The binder covers a surface of a thiol-disulfide isomerase from Bacteroidota where loops and helices bring together aromatic and aliphatic side chains, exposed backbone and several charged residues, notably arginines. All structures described here are models, and the effects on binding are computed estimates that have not been tested by experiment.

Target sequence: MKKIIFSTVLLFSLAMAHGQTVFQQAQNEAKQTHKLILLSFSGSDWCVPCIRMHKSFFENPEFKKTADSLLVLVNADFPRNRKNQLDGNIKKQNEALADKYNPQGAFPYTLLLDENGTPLKIWSGMPDEAVEDWIKEIVTVYDKKYRNE

Starting nanobody (VHH) sequence: QLQLQESGPGLVKPSETLSLTCTVSGGSVSSEDYLWGWIRQPPGKGLEWIGDIFYFGSAYYNPSLENRVTISVDTSKNQFSLKLSSVTAADTAVYYCARLLPSFRGGGKISVRGQGTLVTVSS

Predicted starting complex, target first:
Amino acid sequence: MKKIIFSTVLLFSLAMAHGQTVFQQAQNEAKQTHKLILLSFSGSDWCVPCIRMHKSFFENPEFKKTADSLLVLVNADFPRNRKNQLDGNIKKQNEALADKYNPQGAFPYTLLLDENGTPLKIWSGMPDEAVEDWIKEIVTVYDKKYRNE
Amino acid sequence: QLQLQESGPGLVKPSETLSLTCTVSGGSVSSEDYLWGWIRQPPGKGLEWIGDIFYFGSAYYNPSLENRVTISVDTSKNQFSLKLSSVTAADTAVYYCARLLPSFRGGGKISVRGQGTLVTVSS
């Protein structure tokens, strides 16, 4: 048995166990890959406009392509059904994000952030525009940040 | 002006089902923004949230009661209801129906509350 293989796996496990939050991991990924963070607040099992936005915007194939290239996605979900309850640590992290970024408690609420967590664009509620125009807004913000356009 | 009015028996025998109805007037129970819920206050104690529901379903119940509680909505009558099974003297309380706002930290925040109705569990 090669101890080198165990050491490599252990190092990855230790890095993931350094107590980084989901959002901190997203910040690190955004910095390393020159991406923005799309932070969304939703109630996946109760918020009707959140469910519509998920189906019409987040599941759109062109959005998924844009997200793969330009974004790190962070979904701060607040389910109500007991069978959908999140792990306690994740729930506390989502509550902390809401305290910072969504103090008014809006649902859905979506932010485009830079790698430092600075808001660049905010959508309160479901966007009024078609998904194609919403994607173009995201690309425009990205280009301004990373292409000086 | 939204108003809520509780109705139902004021006396229920032990082991039976407590059944209450709330009639909504001055507004619609069919709201995507509000929860419809039940709260109770036992004698000499604070308010205890029982559970709440959106008009399309998606009920959430107090874990201490969830095995005995059903909340439902009748949109055609603009009403919602509470059923609490297997009652004991400990279920004696003033029962309120309420319109609630969703909260990040569970349960709803009271927006409008009914006048309340005393339900006594006694033989």

Residues are numbered sequentially along each chain, not by an antibody scheme. In the starting model, E32 of the binder's CDR1 lies against target V48 and forms a salt bridge with target R52. In CDR2, F54 and F56 rest on target W46 and V48, respectively, while D52 and Y60 engage target R80. Framework E66 pairs with target R82. In CDR3, P102 meets target W46, F104 sits among target F78, A98, N102, G105 and F107, and R105 pairs with target D99. Each design is made from, and compared with, the best one so far, called the reference.

The first design, E32L+F104M, is a poorer predicted binder than the starting nanobody. It removes the charge that pairs with target R52 and exchanges the ring between target F78 and F107 for a flexible chain. The model cannot place this variant reliably, so its contacts are unknown, and the effects of the two changes cannot be separated.

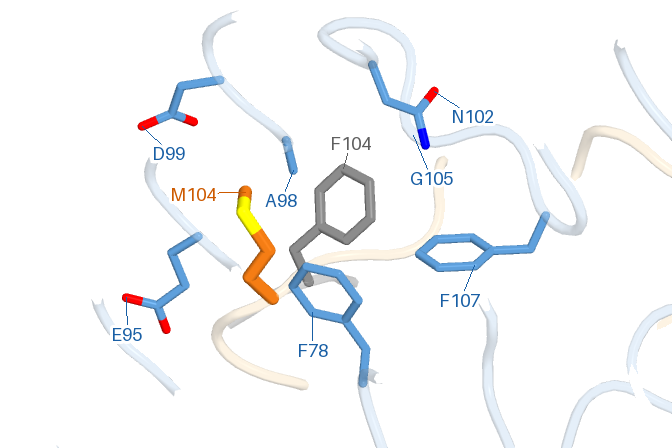
F104M is shown near target F78, A98 and F107, with the old side chain gray, the new one orange and target residues blue. In every panel, a dashed line is a polar contact in that particular model; the text counts only contacts that most of the models share.

E32K is predicted to weaken binding. The glutamate complements target R52, whereas lysine would bring a like charge toward it. Repulsion is a reasonable inference, although no dependable pose is available to confirm it.

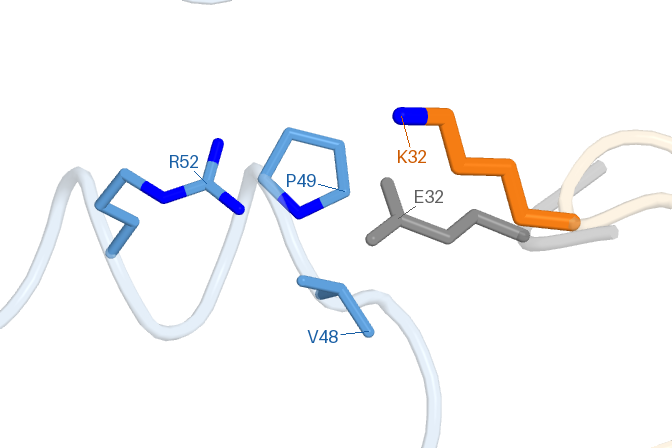
E32K is shown with target V48, P49 and R52.

With L35E, predicted binding is weaker. This CDR1 leucine only grazes target R80, and a glutamate might seem a suitable partner for that arginine. The variant's placement is uncertain, however, and the marginal original contact does not explain the loss.

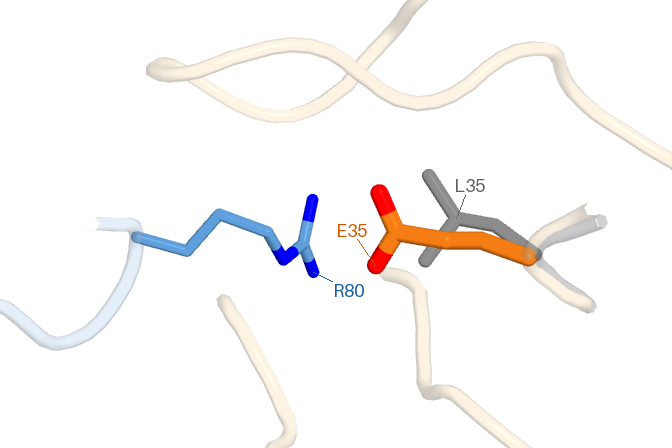
L35E is shown near target R80, with the variant overlaid on the reference pose.

F54G+R105S gives a poorer predicted binder. Glycine removes the ring that covers target W46, and serine has neither the length nor the charge with which R105 lies along target E95 and pairs with target D99. Either loss could matter, and the variant has no well-defined pose.

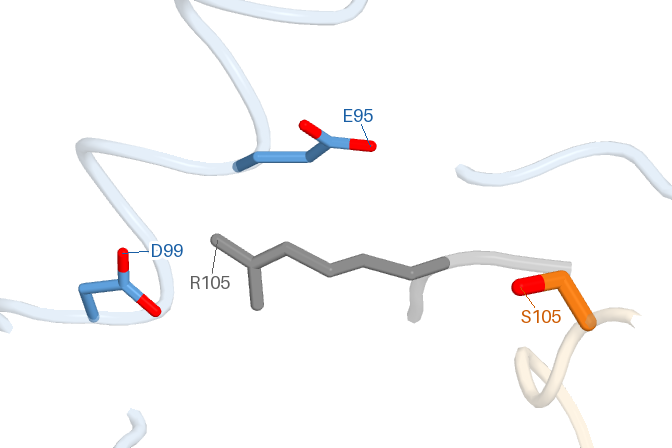
R105S is shown near target E95 and D99, with the variant overlaid on the reference pose.

E32Y leaves predicted binding about the same and is not retained. Tyrosine keeps the contact with target V48 but gives up the salt bridge with target R52. Taken with E32K, this suggests that the position can do without a negative charge but tolerates a positive one poorly.

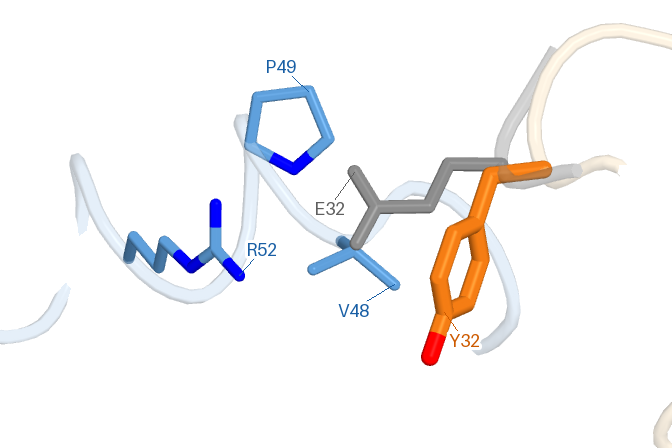
E32Y is shown with target V48, P49 and R52.

R105H is predicted to weaken binding. Histidine is shorter than arginine and mostly uncharged at neutral pH, so it is unlikely to reproduce the salt bridge with target D99 or the contact along target E95. This remains an inference because the modeled arrangement is unreliable.

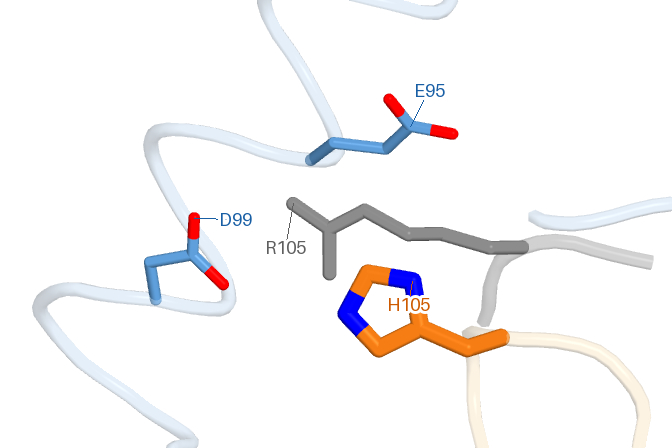
R105H is shown with target E95 and D99.

Predicted binding is weaker with Y60D. The tyrosine lies against target R80, offering the kind of flat face that suits an arginine. Aspartate offers an opposite charge but much less surface, apparently a poor exchange, although its own contacts cannot be assigned with confidence.

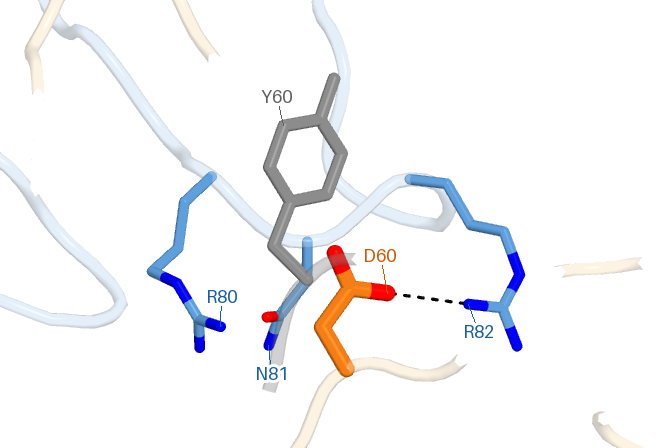
Y60D is shown with target R80, N81 and R82.

K109G is predicted to strengthen binding, and this design replaces the starting nanobody as the reference. Neither lysine nor glycine at this CDR3 position makes a steady contact with the target, but the binder's pose shifts. Binder D33 gains a salt bridge with target R52, F54 reaches target V48, and P102 reaches target C47. Meanwhile, E32 draws back from target V48 and R105 from target E95. The benefit appears indirect, perhaps because glycine permits a loop conformation that seats the binder better.

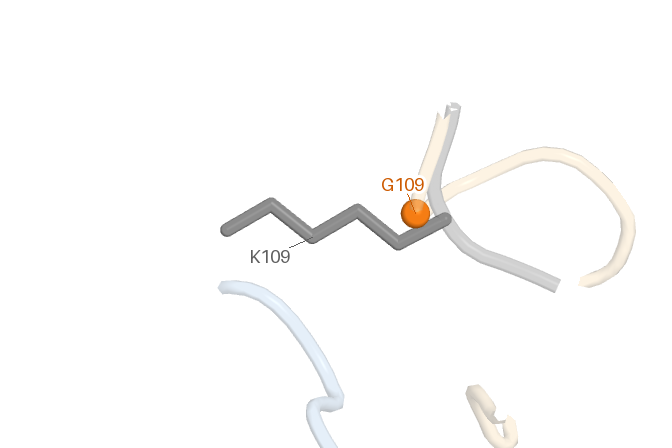
K109G is shown with the previous binder overlaid on the new pose and no target residue close enough to draw.

E32D+F54Y is a far better predicted binder, and both changes are carried forward. Binder residue 32 only brushes the target, at V48, P49 and R52 before the change and at V48 and R52 afterward. Y54 keeps the ring contacts with target W46 and V48 and adds a hydrogen bond to the V48 backbone. That bond is the likelier source of the gain, since tyrosine adds a hydroxyl without sacrificing the ring, but neither change is tested alone.

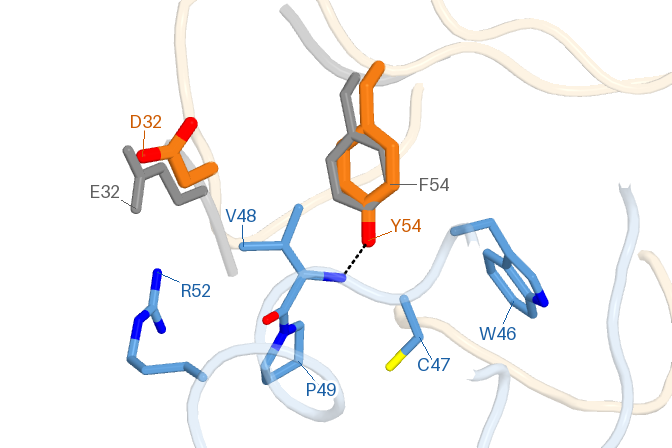
E32D+F54Y is shown with target W46, C47, V48, P49 and R52.

Y60V is predicted to weaken binding greatly. Valine still touches target R80, as tyrosine does, so the presence of a contact does not account for the difference. Together with Y60D, the result suggests that this arginine is best covered by a broad aromatic ring, possibly through a cation–π interaction.

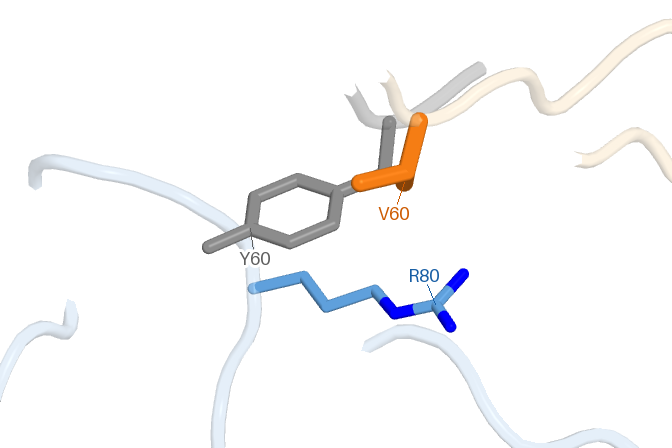
Y60V is shown with target R80.

With Y54S, predicted binding is much weaker. Serine retains a hydroxyl but lacks the ring that covers target W46 and V48, and it is probably too short to reach the V48 backbone. No trustworthy pose emerges, but the result suggests that a hydroxyl alone is insufficient here.

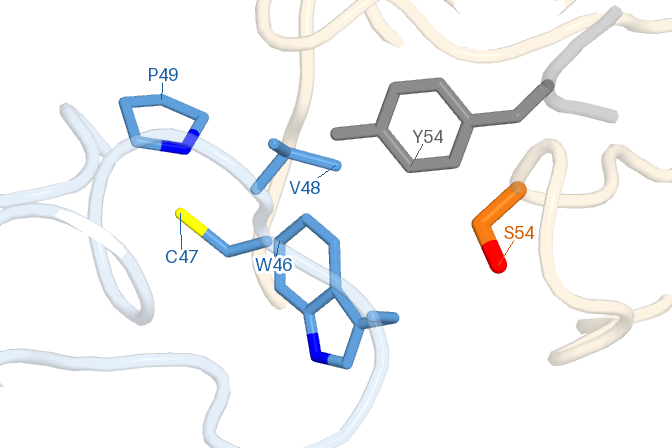
Y54S is shown with target W46, C47, V48 and P49.

F104I yields a better predicted binder and becomes the reference. Isoleucine preserves the contacts with target F78, G105 and F107, along with the main-chain hydrogen bond to target G105. The contact with target A98 disappears, as does a main-chain hydrogen bond between binder P102 and target F107. A compact, branched side chain may fit this hydrophobic site more comfortably, but the contacts show only losses and do not explain the gain.

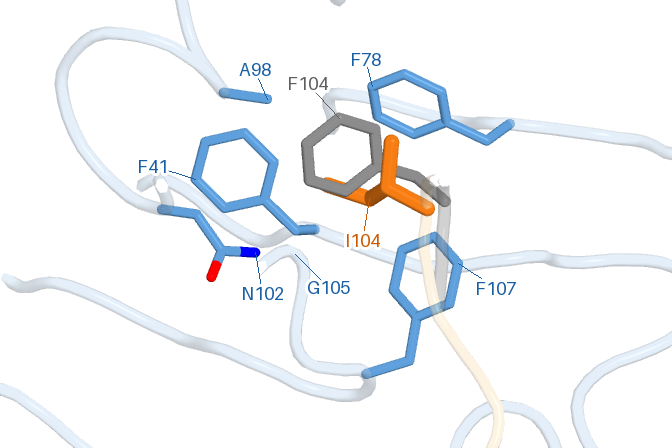
F104I is shown with target F41, F78, A98, N102, G105 and F107.

D33Q makes little difference to predicted binding, and the reference keeps its aspartate. The salt bridge with target R52 is lost and glutamine finds no steady partner, while binder D32 settles against target V48. The new contact may compensate, or the salt bridge may contribute little, as E32Y also suggests for pairing with this arginine.

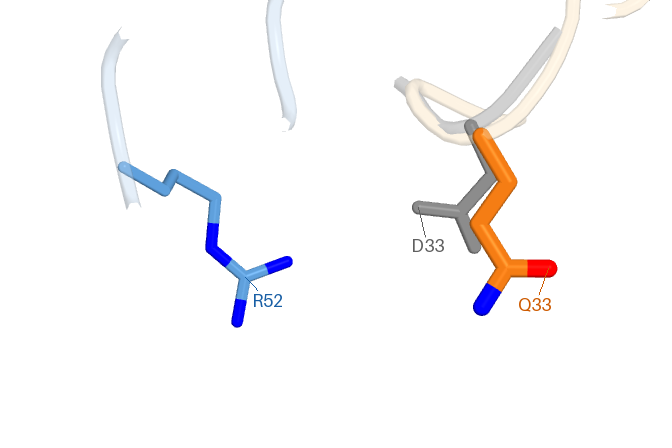
D33Q is shown with target R52.

Y60V, now made in the reference carrying I104, is again a far poorer predicted binder. Both tyrosine and valine contact target R80, as before. The apparent preference for a ring at binder position 60 therefore holds with either phenylalanine or isoleucine at 104.

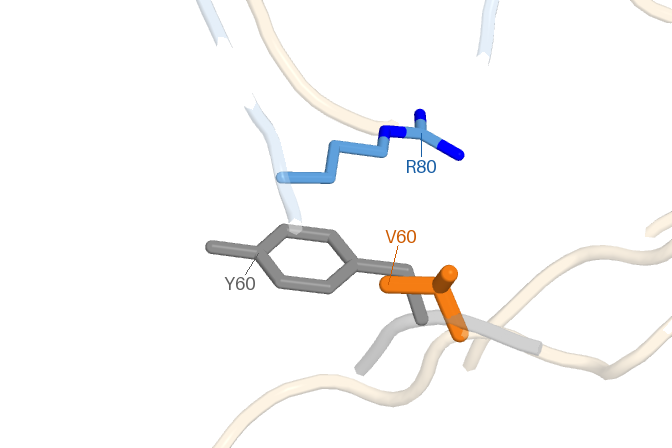
The Y60V change is shown beside target R80.

Predicted binding is essentially unchanged by I104M, so isoleucine stays. Methionine keeps the contacts with target F78, G105 and F107 and the hydrogen bond to G105, and it also reaches target E95 and A98. Binder P102 regains its main-chain hydrogen bond with target F107 but stops packing against it. The site seems to accept different hydrophobic shapes, and the extra reach brings no evident advantage.

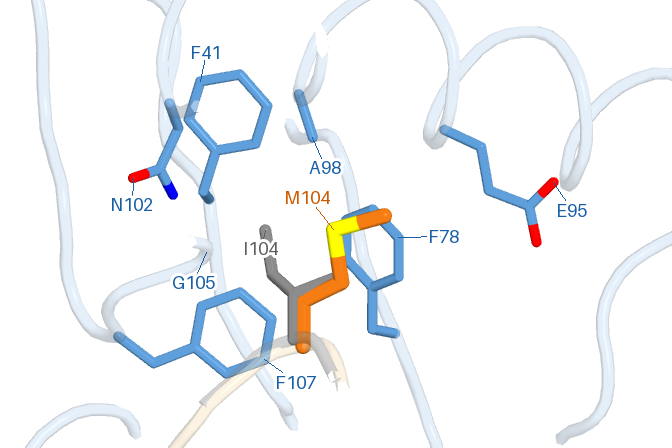
I104M is shown with target F41, F78, E95, A98, G105 and F107.

S103Y is predicted to weaken binding sharply. The serine forms a hydrogen bond to the backbone of target G105, whereas tyrosine lies against target Q104 and G105 without that bond. A small polar group appears to suit this stretch of backbone much better than a bulky ring.

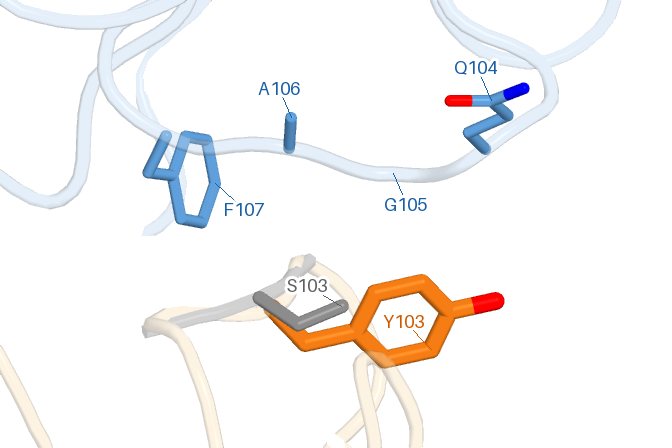
S103Y is shown with target Q104, G105, A106 and F107.

P102W produces a much poorer predicted binder. Proline nestles among target W46, C47, P49 and F107 and restricts the backbone of CDR3. Tryptophan is probably too large for that space and also removes the restraint, although the variant cannot be positioned with confidence.

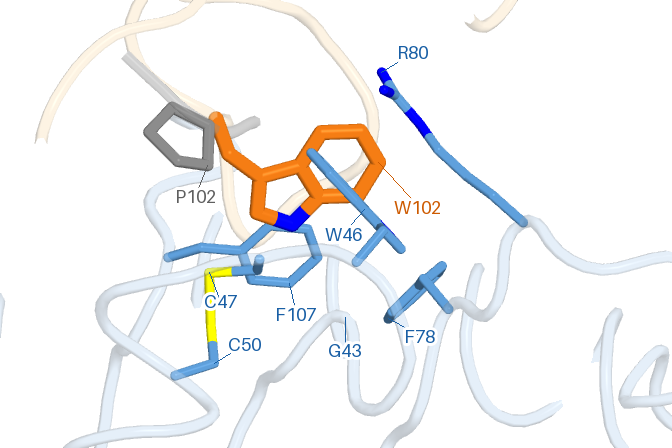
P102W is shown near target W46, C47, C50, F78 and F107, with the variant overlaid on the reference pose.

The best design overall carries E32D+F54Y+F104I+K109G. Its predicted binding is far stronger than that of the starting nanobody, and its interface is modeled with confidence.

Final sequence: QLQLQESGPGLVKPSETLSLTCTVSGGSVSSDDYLWGWIRQPPGKGLEWIGDIYYFGSAYYNPSLENRVTISVDTSKNQFSLKLSSVTAADTAVYYCARLLPSIRGGGGISVRGQGTLVTVSS

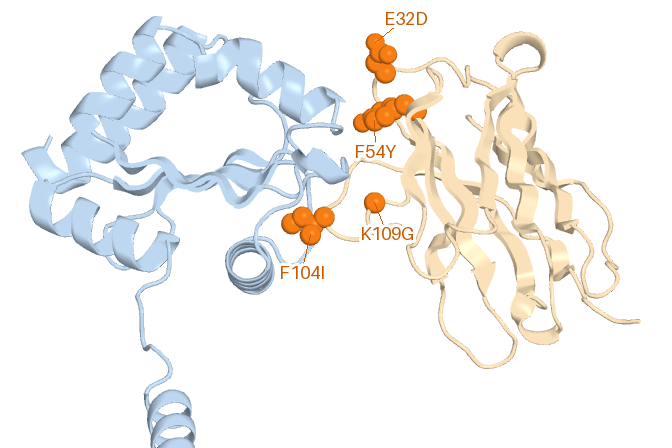
The final complex is shown with the target pale blue, the binder pale orange and the side chains that differ from the start as orange spheres.

Against this target, the predictions favor an interface carried by aromatic residues in CDR2 and compact residues in CDR3. In CDR2, Y54 covers target W46 and V48 and bonds to the V48 backbone, while Y60 lays a ring against target R80. In CDR3, they favor proline at 102 beside target W46 and C47, a small hydrogen-bonding residue at 103 for the target G105 backbone, and isoleucine or methionine at 104 against target F78 and F107. Arginine at 105 pairs with target D99, and glycine at 109 appears to help indirectly. Binder F56 on target V48 and the salt bridges from D52 and E66 to target R80 and R82 persist in the final model, but their importance is untested.

Binder positions 32 and 33 are more permissive, each accepting a neutral replacement in place of a salt bridge with target R52. The predictions disfavor lysine at 32, glutamate at 35, small side chains in place of the rings at 54 and 60, bulky aromatics at 102 and 103, and loss of the long, positively charged side chain at 105.